# Substitutions in a minibinder against a HEAT repeat protein

The starting design is an 88-residue minibinder that lays three β-strands across a largely helical surface of its target, a HEAT repeat domain-containing protein from Euryarchaeota.

Target sequence: MKKKRSEMDEVTLILWDLKCDDWTVRQNAVSRIGRITDSAVLADLISRIHSEKWYVREMVAAGIRSITDSGLSEPLKAGLTATDACIRNACARALGIMRCRTAEDLLKRAAEDPDSRVSRTARTSLELIHNGGPR

Starting design: QKKTKKQKKKIAKLLKKEAKKVDPDFYIEEVFADNDDDSVIFLLEINYKGKFLIFLLKFPSDVEVKDILKALRKLLKEVKKEVDEEEQ

Here is the predicted structure of the unmutated complex.
């Protein structure tokens, strides 16, 4: 189906560009995920990603790992219980980097995640929250 | 003729070595590999001169390893040219 880019919502456009053959277009889409400023956009992306191919999910996870905007903490917290381990891992990483203390209980649960990358990342993120910067 | 998990892991190690042959500053941080219908897909997370780069390589499931490595070399030579020109 051929759609005009001007008719696509932001999440649809990101996912479409991630499936492009041109590596620079894919790279730009990954970067756009890291620069999302609207919580509703990130929540929508996370909610829609399970229906995508595994490599699209991994590219989205890579973009999420670069998020530093603390205004996005709520959709990232929701992503800690996403179906896909790569999404849970990326959200756990981002929450630790931004030192989101309100995610502490959720990260404690993620530290018991059956996926070893998720559990390891969650433990590292808890350390960042507990030991990061002056209190 | 899908690639086995063991074969995909072996190929991932070879991809890491091949990237270094193109330029020692190529560092593959992660290789994700799995089947997709009649294809095998490799997703590469690469650091090169401080840039985080993501690449997707798609092949028929019966692809020979030598052709995977050749495709990586071709891609990374193009990437090297692009990134090195930006540094000037």
């Amino acid at each position: 189906m051929k759609k005009k880019r001007s008719e696509m919502d932001e999440v649809t456009l990101i996912l479409w560009d991630l499936k492009c053959d041109d590596w620079t277009v894919r790279q730009n889409a990954v970067s756009r995920i890291g620069r999302i400023t609207d919580s509703a956009v990130l929540a929508d992306l996370i909610s829609r990603i399970h229906s995508e191919k595994w490599y699209v999910r991994e590219m989205v996870a890579a973009g999420i790992r670069s998020i530093t905007d603390s205004g996005l903490s709520e959709p990232l917290k929701a992503g800690l219980t996403a179906t896909d381990a790569c999404i849970r891992n990326a959200c756990a990483r981002a929450l630790g980097i931004m030192r989101c203390r309100t995610a502490e209980d959720l990260l404690k649960r993620a530290a018991e995640d059956p996926d070893s990358r998720v559990s390891r990342t969650a433990r590292t993120s808890l350390e960042l929250i507990h030991n990061g910067g002056p209190r | 003729q899908k690639k086995t998990k063991k074969q995909k892991k072996k190929i991932a190690k070879l991809l890491k070595k091949e990237a270094k042959k193109v330029d020692p500053d190529f560092y593959i941080e992660e290789v994700f590999a799995d089947n997709d219908d009649d294809s095998v897909i490799f997703l590469l997370e690469i650091n090169y001169k401080g840039k985080f780069l993501i690449f997707l390589l798609k092949f028929p499931s019966d692809v020979e390893v030598k052709d995977i490595l050749k495709a990586l070399r071709k891609l990374l030579k193009e990437v090297k040219k692009e990134v090195d020109e930006e540094e000037q």

Binder strands 1 and 2 cover target Trp54 and nearby Tyr55, Glu58 and Met59. Strand 3 makes backbone hydrogen bonds to target Gln27 and, with helix 2, rests against target Trp23. Salt bridges join binder Asp36 and Asp37 to target Lys53, and binder Glu45 to target Arg65.

All structures here, and every gain, loss or neutral result, are computed rather than measured. Substitutions are always in the binder and are made on the template, the best design so far, which is initially the starting design.

1. With p.Asp34Trp/p.Leu53Met, the modelled interface deteriorates sharply. Trp34 on strand 1 lies against target Trp54, as the aspartate does, and Met53 on strand 3 settles against target Gln27, which the leucine only grazes. Binder Leu56 gains a backbone hydrogen bond to target Arg26, but Ile41 and Leu43 come off target Trp54, and Phe52 loses its backbone bond to target Gln27. The larger side chains may unseat the sheet, though their effects cannot be separated.

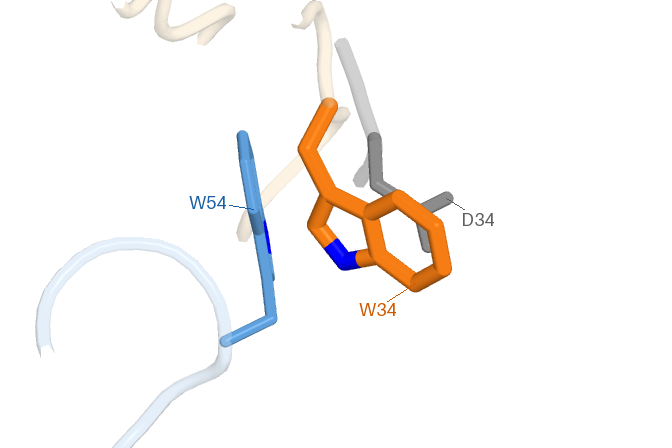
The p.Asp34Trp substitution beside target Trp54, with the old side chain in gray, the new one in orange and the target in blue. Each close-up shows one of several predicted models, with close polar atoms joined by dashes; the description keeps to bonds found in a majority of the models.

2. The design carrying p.Glu30Gln/p.Glu45Lys has a modelled interface that deteriorates. On strand 2, Glu45 pairs with target Arg65 while lying near the like-charged target Glu58; Lys45 pairs with Glu58 instead. Gln30 brushes target Arg117 from a strand 1 position that had no stable contact, and binder Glu29 takes over the bridge to target Arg65. These exchanges look reasonable, so the contacts do not explain the decline.

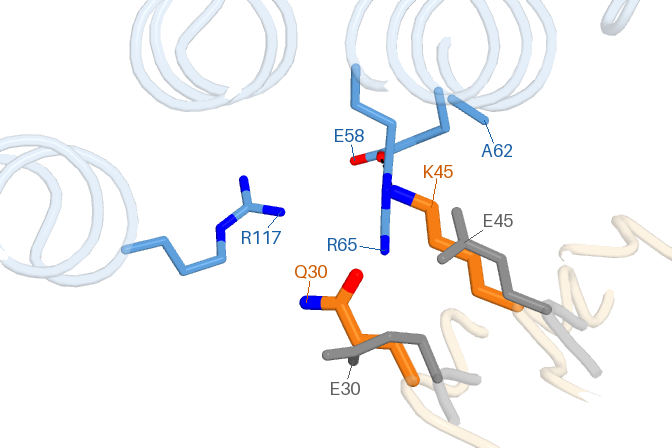
The p.Glu30Gln/p.Glu45Lys pair with target Glu58, Ala62, Arg65 and Arg117.

3. After p.Asp34Glu/p.Phe52Asn, the modelled interface deteriorates. Asn52 on strand 3 keeps the backbone bond to target Gln27 but gives up the ring's contact with target Ala62. Glu34 stays against target Trp54, while binder Asp37 loses its bridge to target Lys53. Either the lost nonpolar cover or the broken ion pair could be responsible.

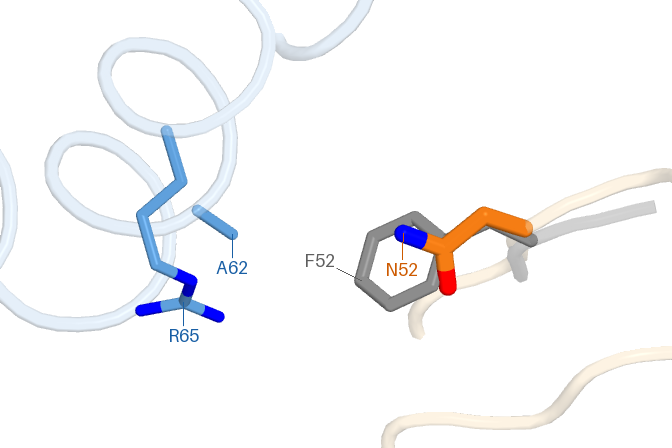
The p.Phe52Asn substitution near target Ala62 and Arg65.

4. Combining p.Glu30Arg/p.Leu56Glu makes the modelled interface deteriorate greatly. Arg30 brings a positive charge near target Arg65 and Arg117. On strand 3, Glu56 lies against target Tyr55 as the leucine does, and that tyrosine gains contacts with binder Asp36 and Leu43. Partly burying a carboxylate in place of a hydrocarbon is a plausible cost, although this design does not isolate it.

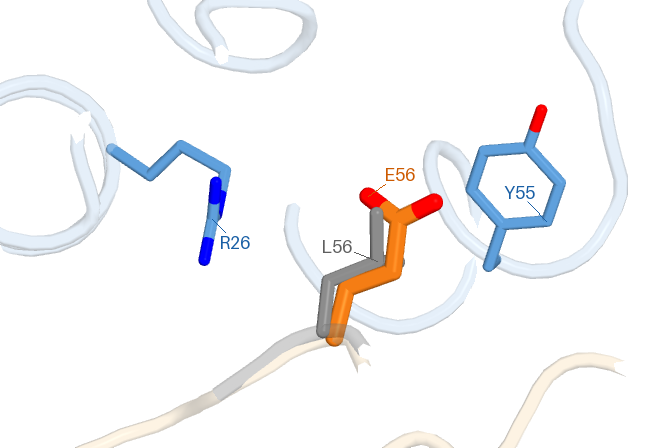
The p.Leu56Glu substitution with target Arg26 and Tyr55.

5. The substitutions are p.Ala33Leu/p.Leu56Gln, and the modelled interface deteriorates markedly. Position 33 on strand 1 only skims target Trp54 before and after, and Gln56 still meets target Tyr55. The unchanged contacts offer no explanation, but together with design 4 the result suggests that position 56 dislikes a polar group, charged or not.

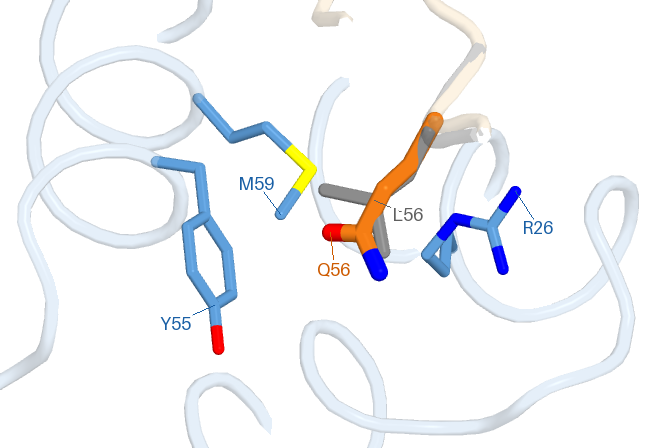
The p.Leu56Gln substitution among target Arg26, Tyr55 and Met59.

6. With p.Asp36Val/p.Ile41Phe, the modelled interface deteriorates steeply. Val36 on strand 1 cannot replace the aspartate's salt bridge to target Lys53 and merely grazes target Trp54; binder Asp37 loses its bridge too. Phe41 on strand 2 keeps the isoleucine's partners, target Trp54 and Tyr55. Lost charge pairing is a likely cause, and the bulkier ring may add crowding.

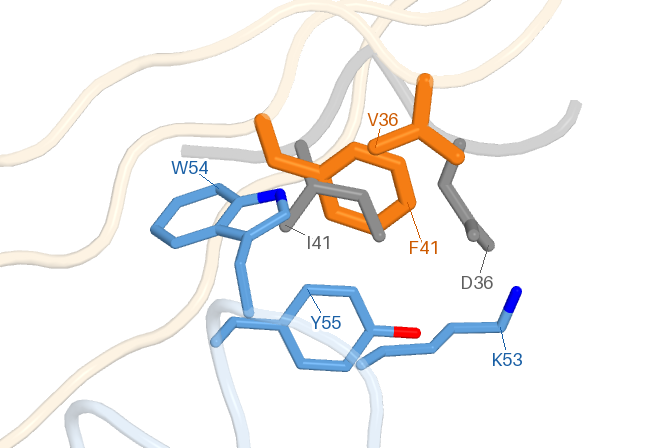
The p.Asp36Val/p.Ile41Phe pair with target Lys53, Trp54 and Tyr55.

7. For p.Leu43Arg/p.Leu53His, the modelled interface deteriorates severely. The binder can no longer be placed reliably, so its new contacts are unknown. In the template, Leu43 on strand 2 nestles among target Trp54, Glu58 and Met59, whereas Leu53 only brushes target Trp23 and Gln27. A long, charged side chain at the central position 43 is therefore the likelier culprit.

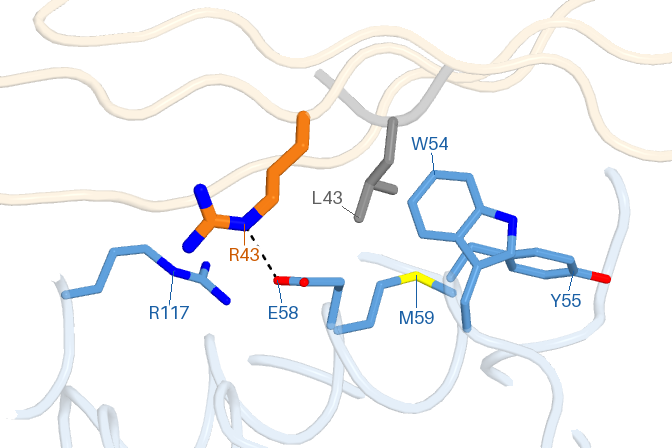
The p.Leu43Arg substitution with target Trp54, Tyr55, Glu58, Met59 and Arg117.

8. Under p.Leu43Phe/p.Leu75Ile, the modelled interface deteriorates. Phe43 keeps the leucine's partners and also reaches target Tyr55, and binder Leu56 now meets target Arg26. On helix 2, Ile75 loses a faint contact with target Trp23. The contacts give no clear reason for the decline; the rigid ring may fit less well than leucine.

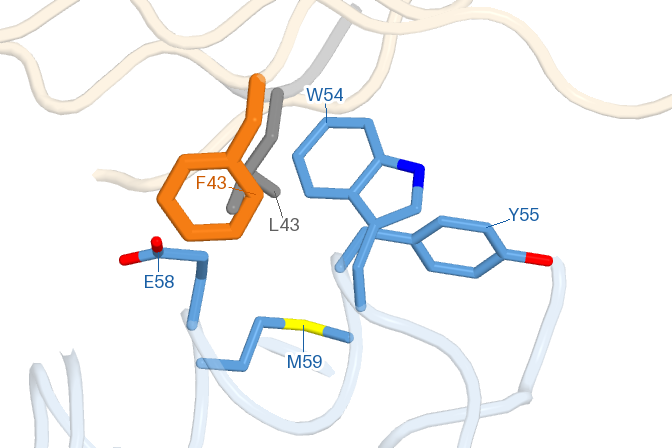
The p.Leu43Phe substitution among target Trp54, Tyr55, Glu58 and Met59.

9. This design introduces p.Asn35Ile/p.Leu56Trp, and its modelled interface deteriorates. Position 35 on strand 1 stays at the fringe of target Trp54. Trp56 extends beyond target Tyr55 to Met59 and Arg26, and makes a backbone hydrogen bond to the arginine. Binder Leu43 meanwhile leaves target Met59 and picks up Tyr55, so the indole may gain its contacts at the expense of existing packing.

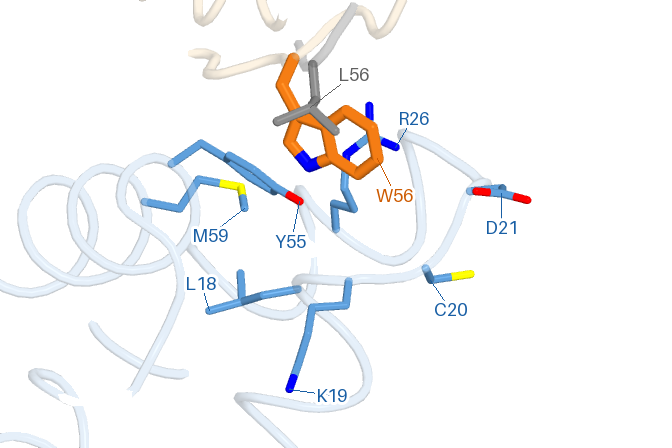
The p.Leu56Trp substitution with nearby target residues, including Arg26, Tyr55 and Met59.

10. With p.Asp34Ser/p.Leu56Ala, the modelled interface deteriorates sharply. Ser34 remains against target Trp54. Ala56 makes a backbone bond to target Arg26 but no longer reaches target Tyr55, and uncovering that ring is the probable cost. The starting design remains the template.

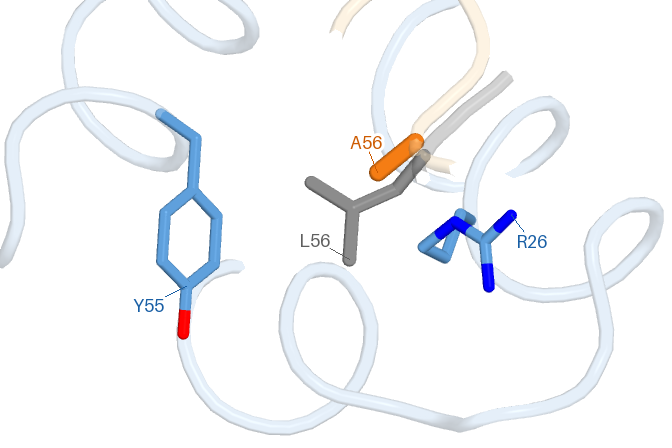
The p.Leu56Ala substitution beside target Arg26 and Tyr55.

11. With p.Phe32Met/p.Ile41Val, the modelled interface improves. Met32 on strand 1 keeps the phenylalanine's contacts with target Trp54 and Glu58, and Val41 keeps the isoleucine's with target Trp54 and Tyr55. Binder Asp36 gains a hydrogen bond to target Tyr55. Slimmer nonpolar side chains may let the sheet settle around these rings, although neither substitution can be credited alone. This design becomes the template.

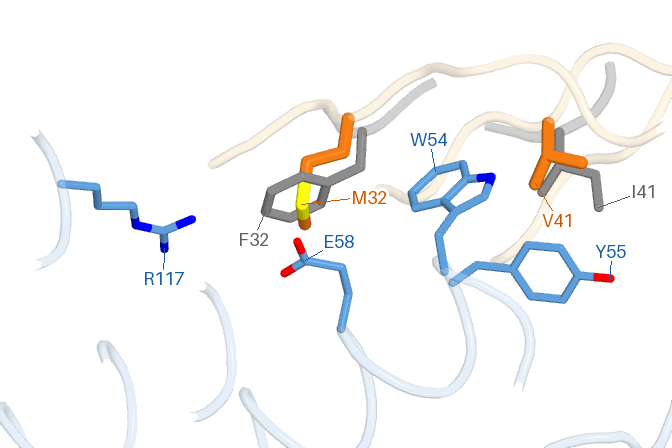
The p.Phe32Met/p.Ile41Val pair with target Trp54, Tyr55, Glu58 and Arg117.

12. When p.Glu30Arg/p.Phe55Leu is added, the modelled interface improves. Where Glu30 has no lasting partner, Arg30 forms a salt bridge with target Glu58, despite lying near target Arg65 and Arg117. Leu55 on strand 3 takes the phenylalanine's place against target Trp23. The bridge, absent in design 4, may contribute, but so may the leucine. The result also points to Glu56 as the main liability in that earlier design. Both substitutions join the template.

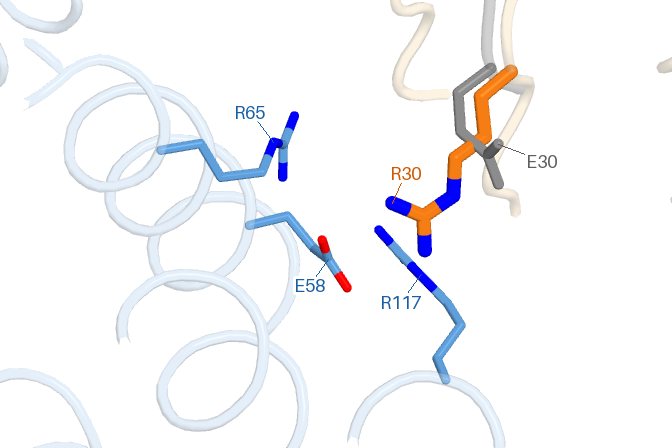
The p.Glu30Arg substitution with target Glu58, Arg65 and Arg117.

13. The pair p.Ile54Val/p.Asp84Lys leaves the modelled interface essentially unchanged. Val54 on strand 3 retains the backbone bond to target Gln27 but loses the isoleucine's packing against target Val30 and Met59. Position 84 on helix 2 makes no persistent contact in either form. The backbone bond may matter more here than side-chain reach. The template is kept.

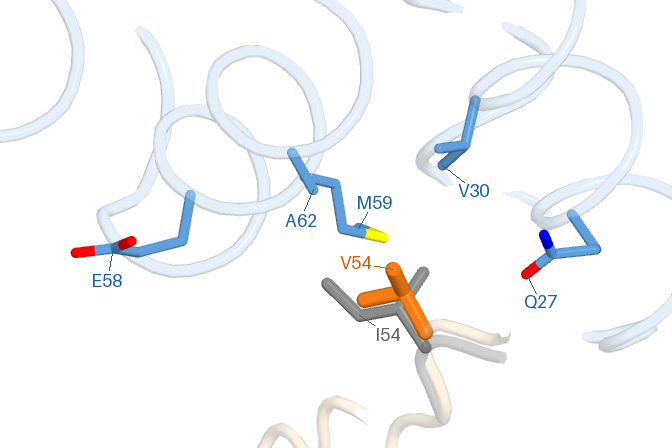
The p.Ile54Val substitution with target Gln27, Val30, Glu58, Met59 and Ala62.

14. With p.Ile54Val/p.Glu78Asp, the modelled interface holds about level. Val54 again keeps only its backbone bond. On helix 2, Asp78 hydrogen-bonds to target Trp23, which the glutamate hardly reaches. Binder Glu29 gains a bridge to target Arg65 while Asp37 loses its bridge to target Lys53, so gains and losses may cancel. Neither substitution is carried forward.

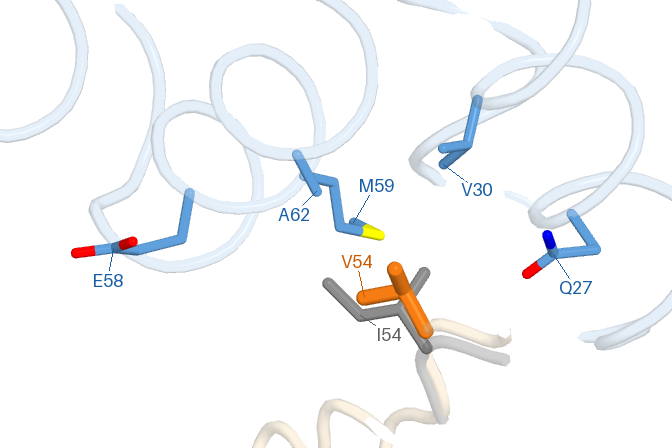
Target Gln27, Val30, Glu58, Met59 and Ala62 around p.Ile54Val.

15. Following p.Asp34Phe/p.Asp36Asn, the modelled interface deteriorates. The template's Asp36 bridges to target Lys53 and hydrogen-bonds to target Tyr55, whereas neutral Asn36 only skims target Trp54 and Tyr55. Phe34 stays on target Trp54, but binder Asn35 loses its backbone bond to that residue, Asp37 its bridge to target Lys53, and Leu43 its contact with target Met59. As in design 6, removing the charge at 36 appears to loosen this region, though Phe34 may share the blame. The template stands.

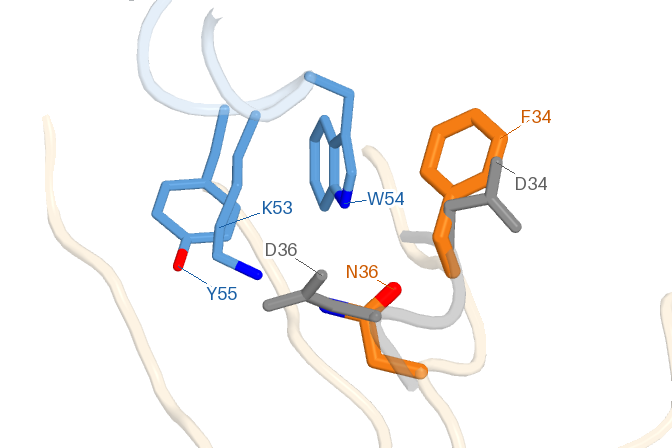
The p.Asp34Phe/p.Asp36Asn pair with target Lys53, Trp54 and Tyr55.

16. After p.Lys77Arg/p.Glu86Ala, the modelled interface is much the same. Neither helix 2 position engages the target steadily before or after, which fits the neutral result. The substitutions are not retained.

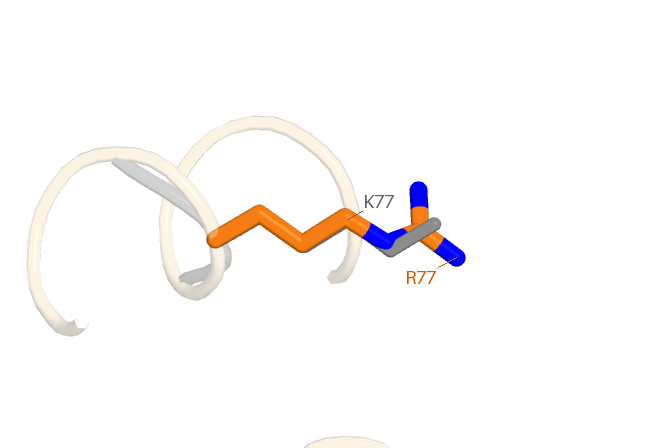
The p.Lys77Arg substitution, with no target residue near enough to draw.

The best design overall is design 12, which carries p.Glu30Arg/p.Phe32Met/p.Ile41Val/p.Phe55Leu relative to the start. Its modelled interface is greatly improved over that of the starting design and is predicted with confidence.

Final design: QKKTKKQKKKIAKLLKKEAKKVDPDFYIERVMADNDDDSVVFLLEINYKGKFLILLLKFPSDVEVKDILKALRKLLKEVKKEVDEEEQ

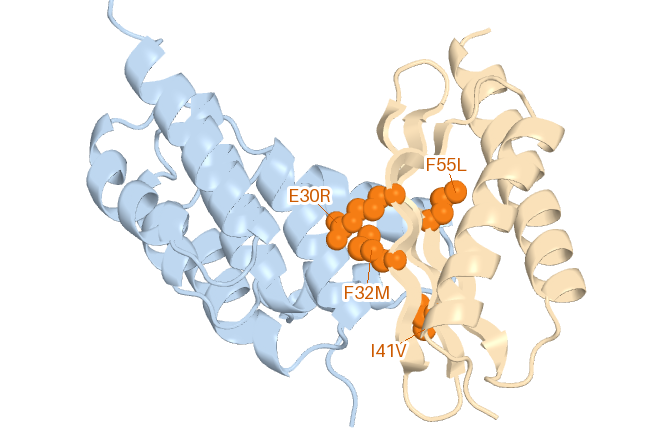
The whole final complex, with the target in pale blue, the binder in pale orange and the side chains that differ from the start as orange spheres.

Against this target, the predictions favor a sheet that presents moderately sized nonpolar side chains to target Trp54, Tyr55 and Met59: methionine at binder position 32, valine at 41 and leucine at 43 and 56. Along strand 3, they favor keeping the backbone bonds from 52 and 54 to target Gln27, with phenylalanine at 52, isoleucine or valine at 54, and leucine at 55 joining helix 2 against target Trp23. Complementary charges surround this core, with binder Asp36 and Asp37 at target Lys53, Glu45 at target Arg65, and Arg30 at target Glu58.

The predictions disfavor polar, tiny or very large residues at binder position 56, arginine at 43, phenylalanine at 41 or 43, charge reversal at 45 and loss of the charge at 36. Every design that replaces binder Asp34 also fares worse. Because all substitutions come in pairs, these preferences are inferences, and they are firmest at positions 56 and 36, where different replacements point the same way.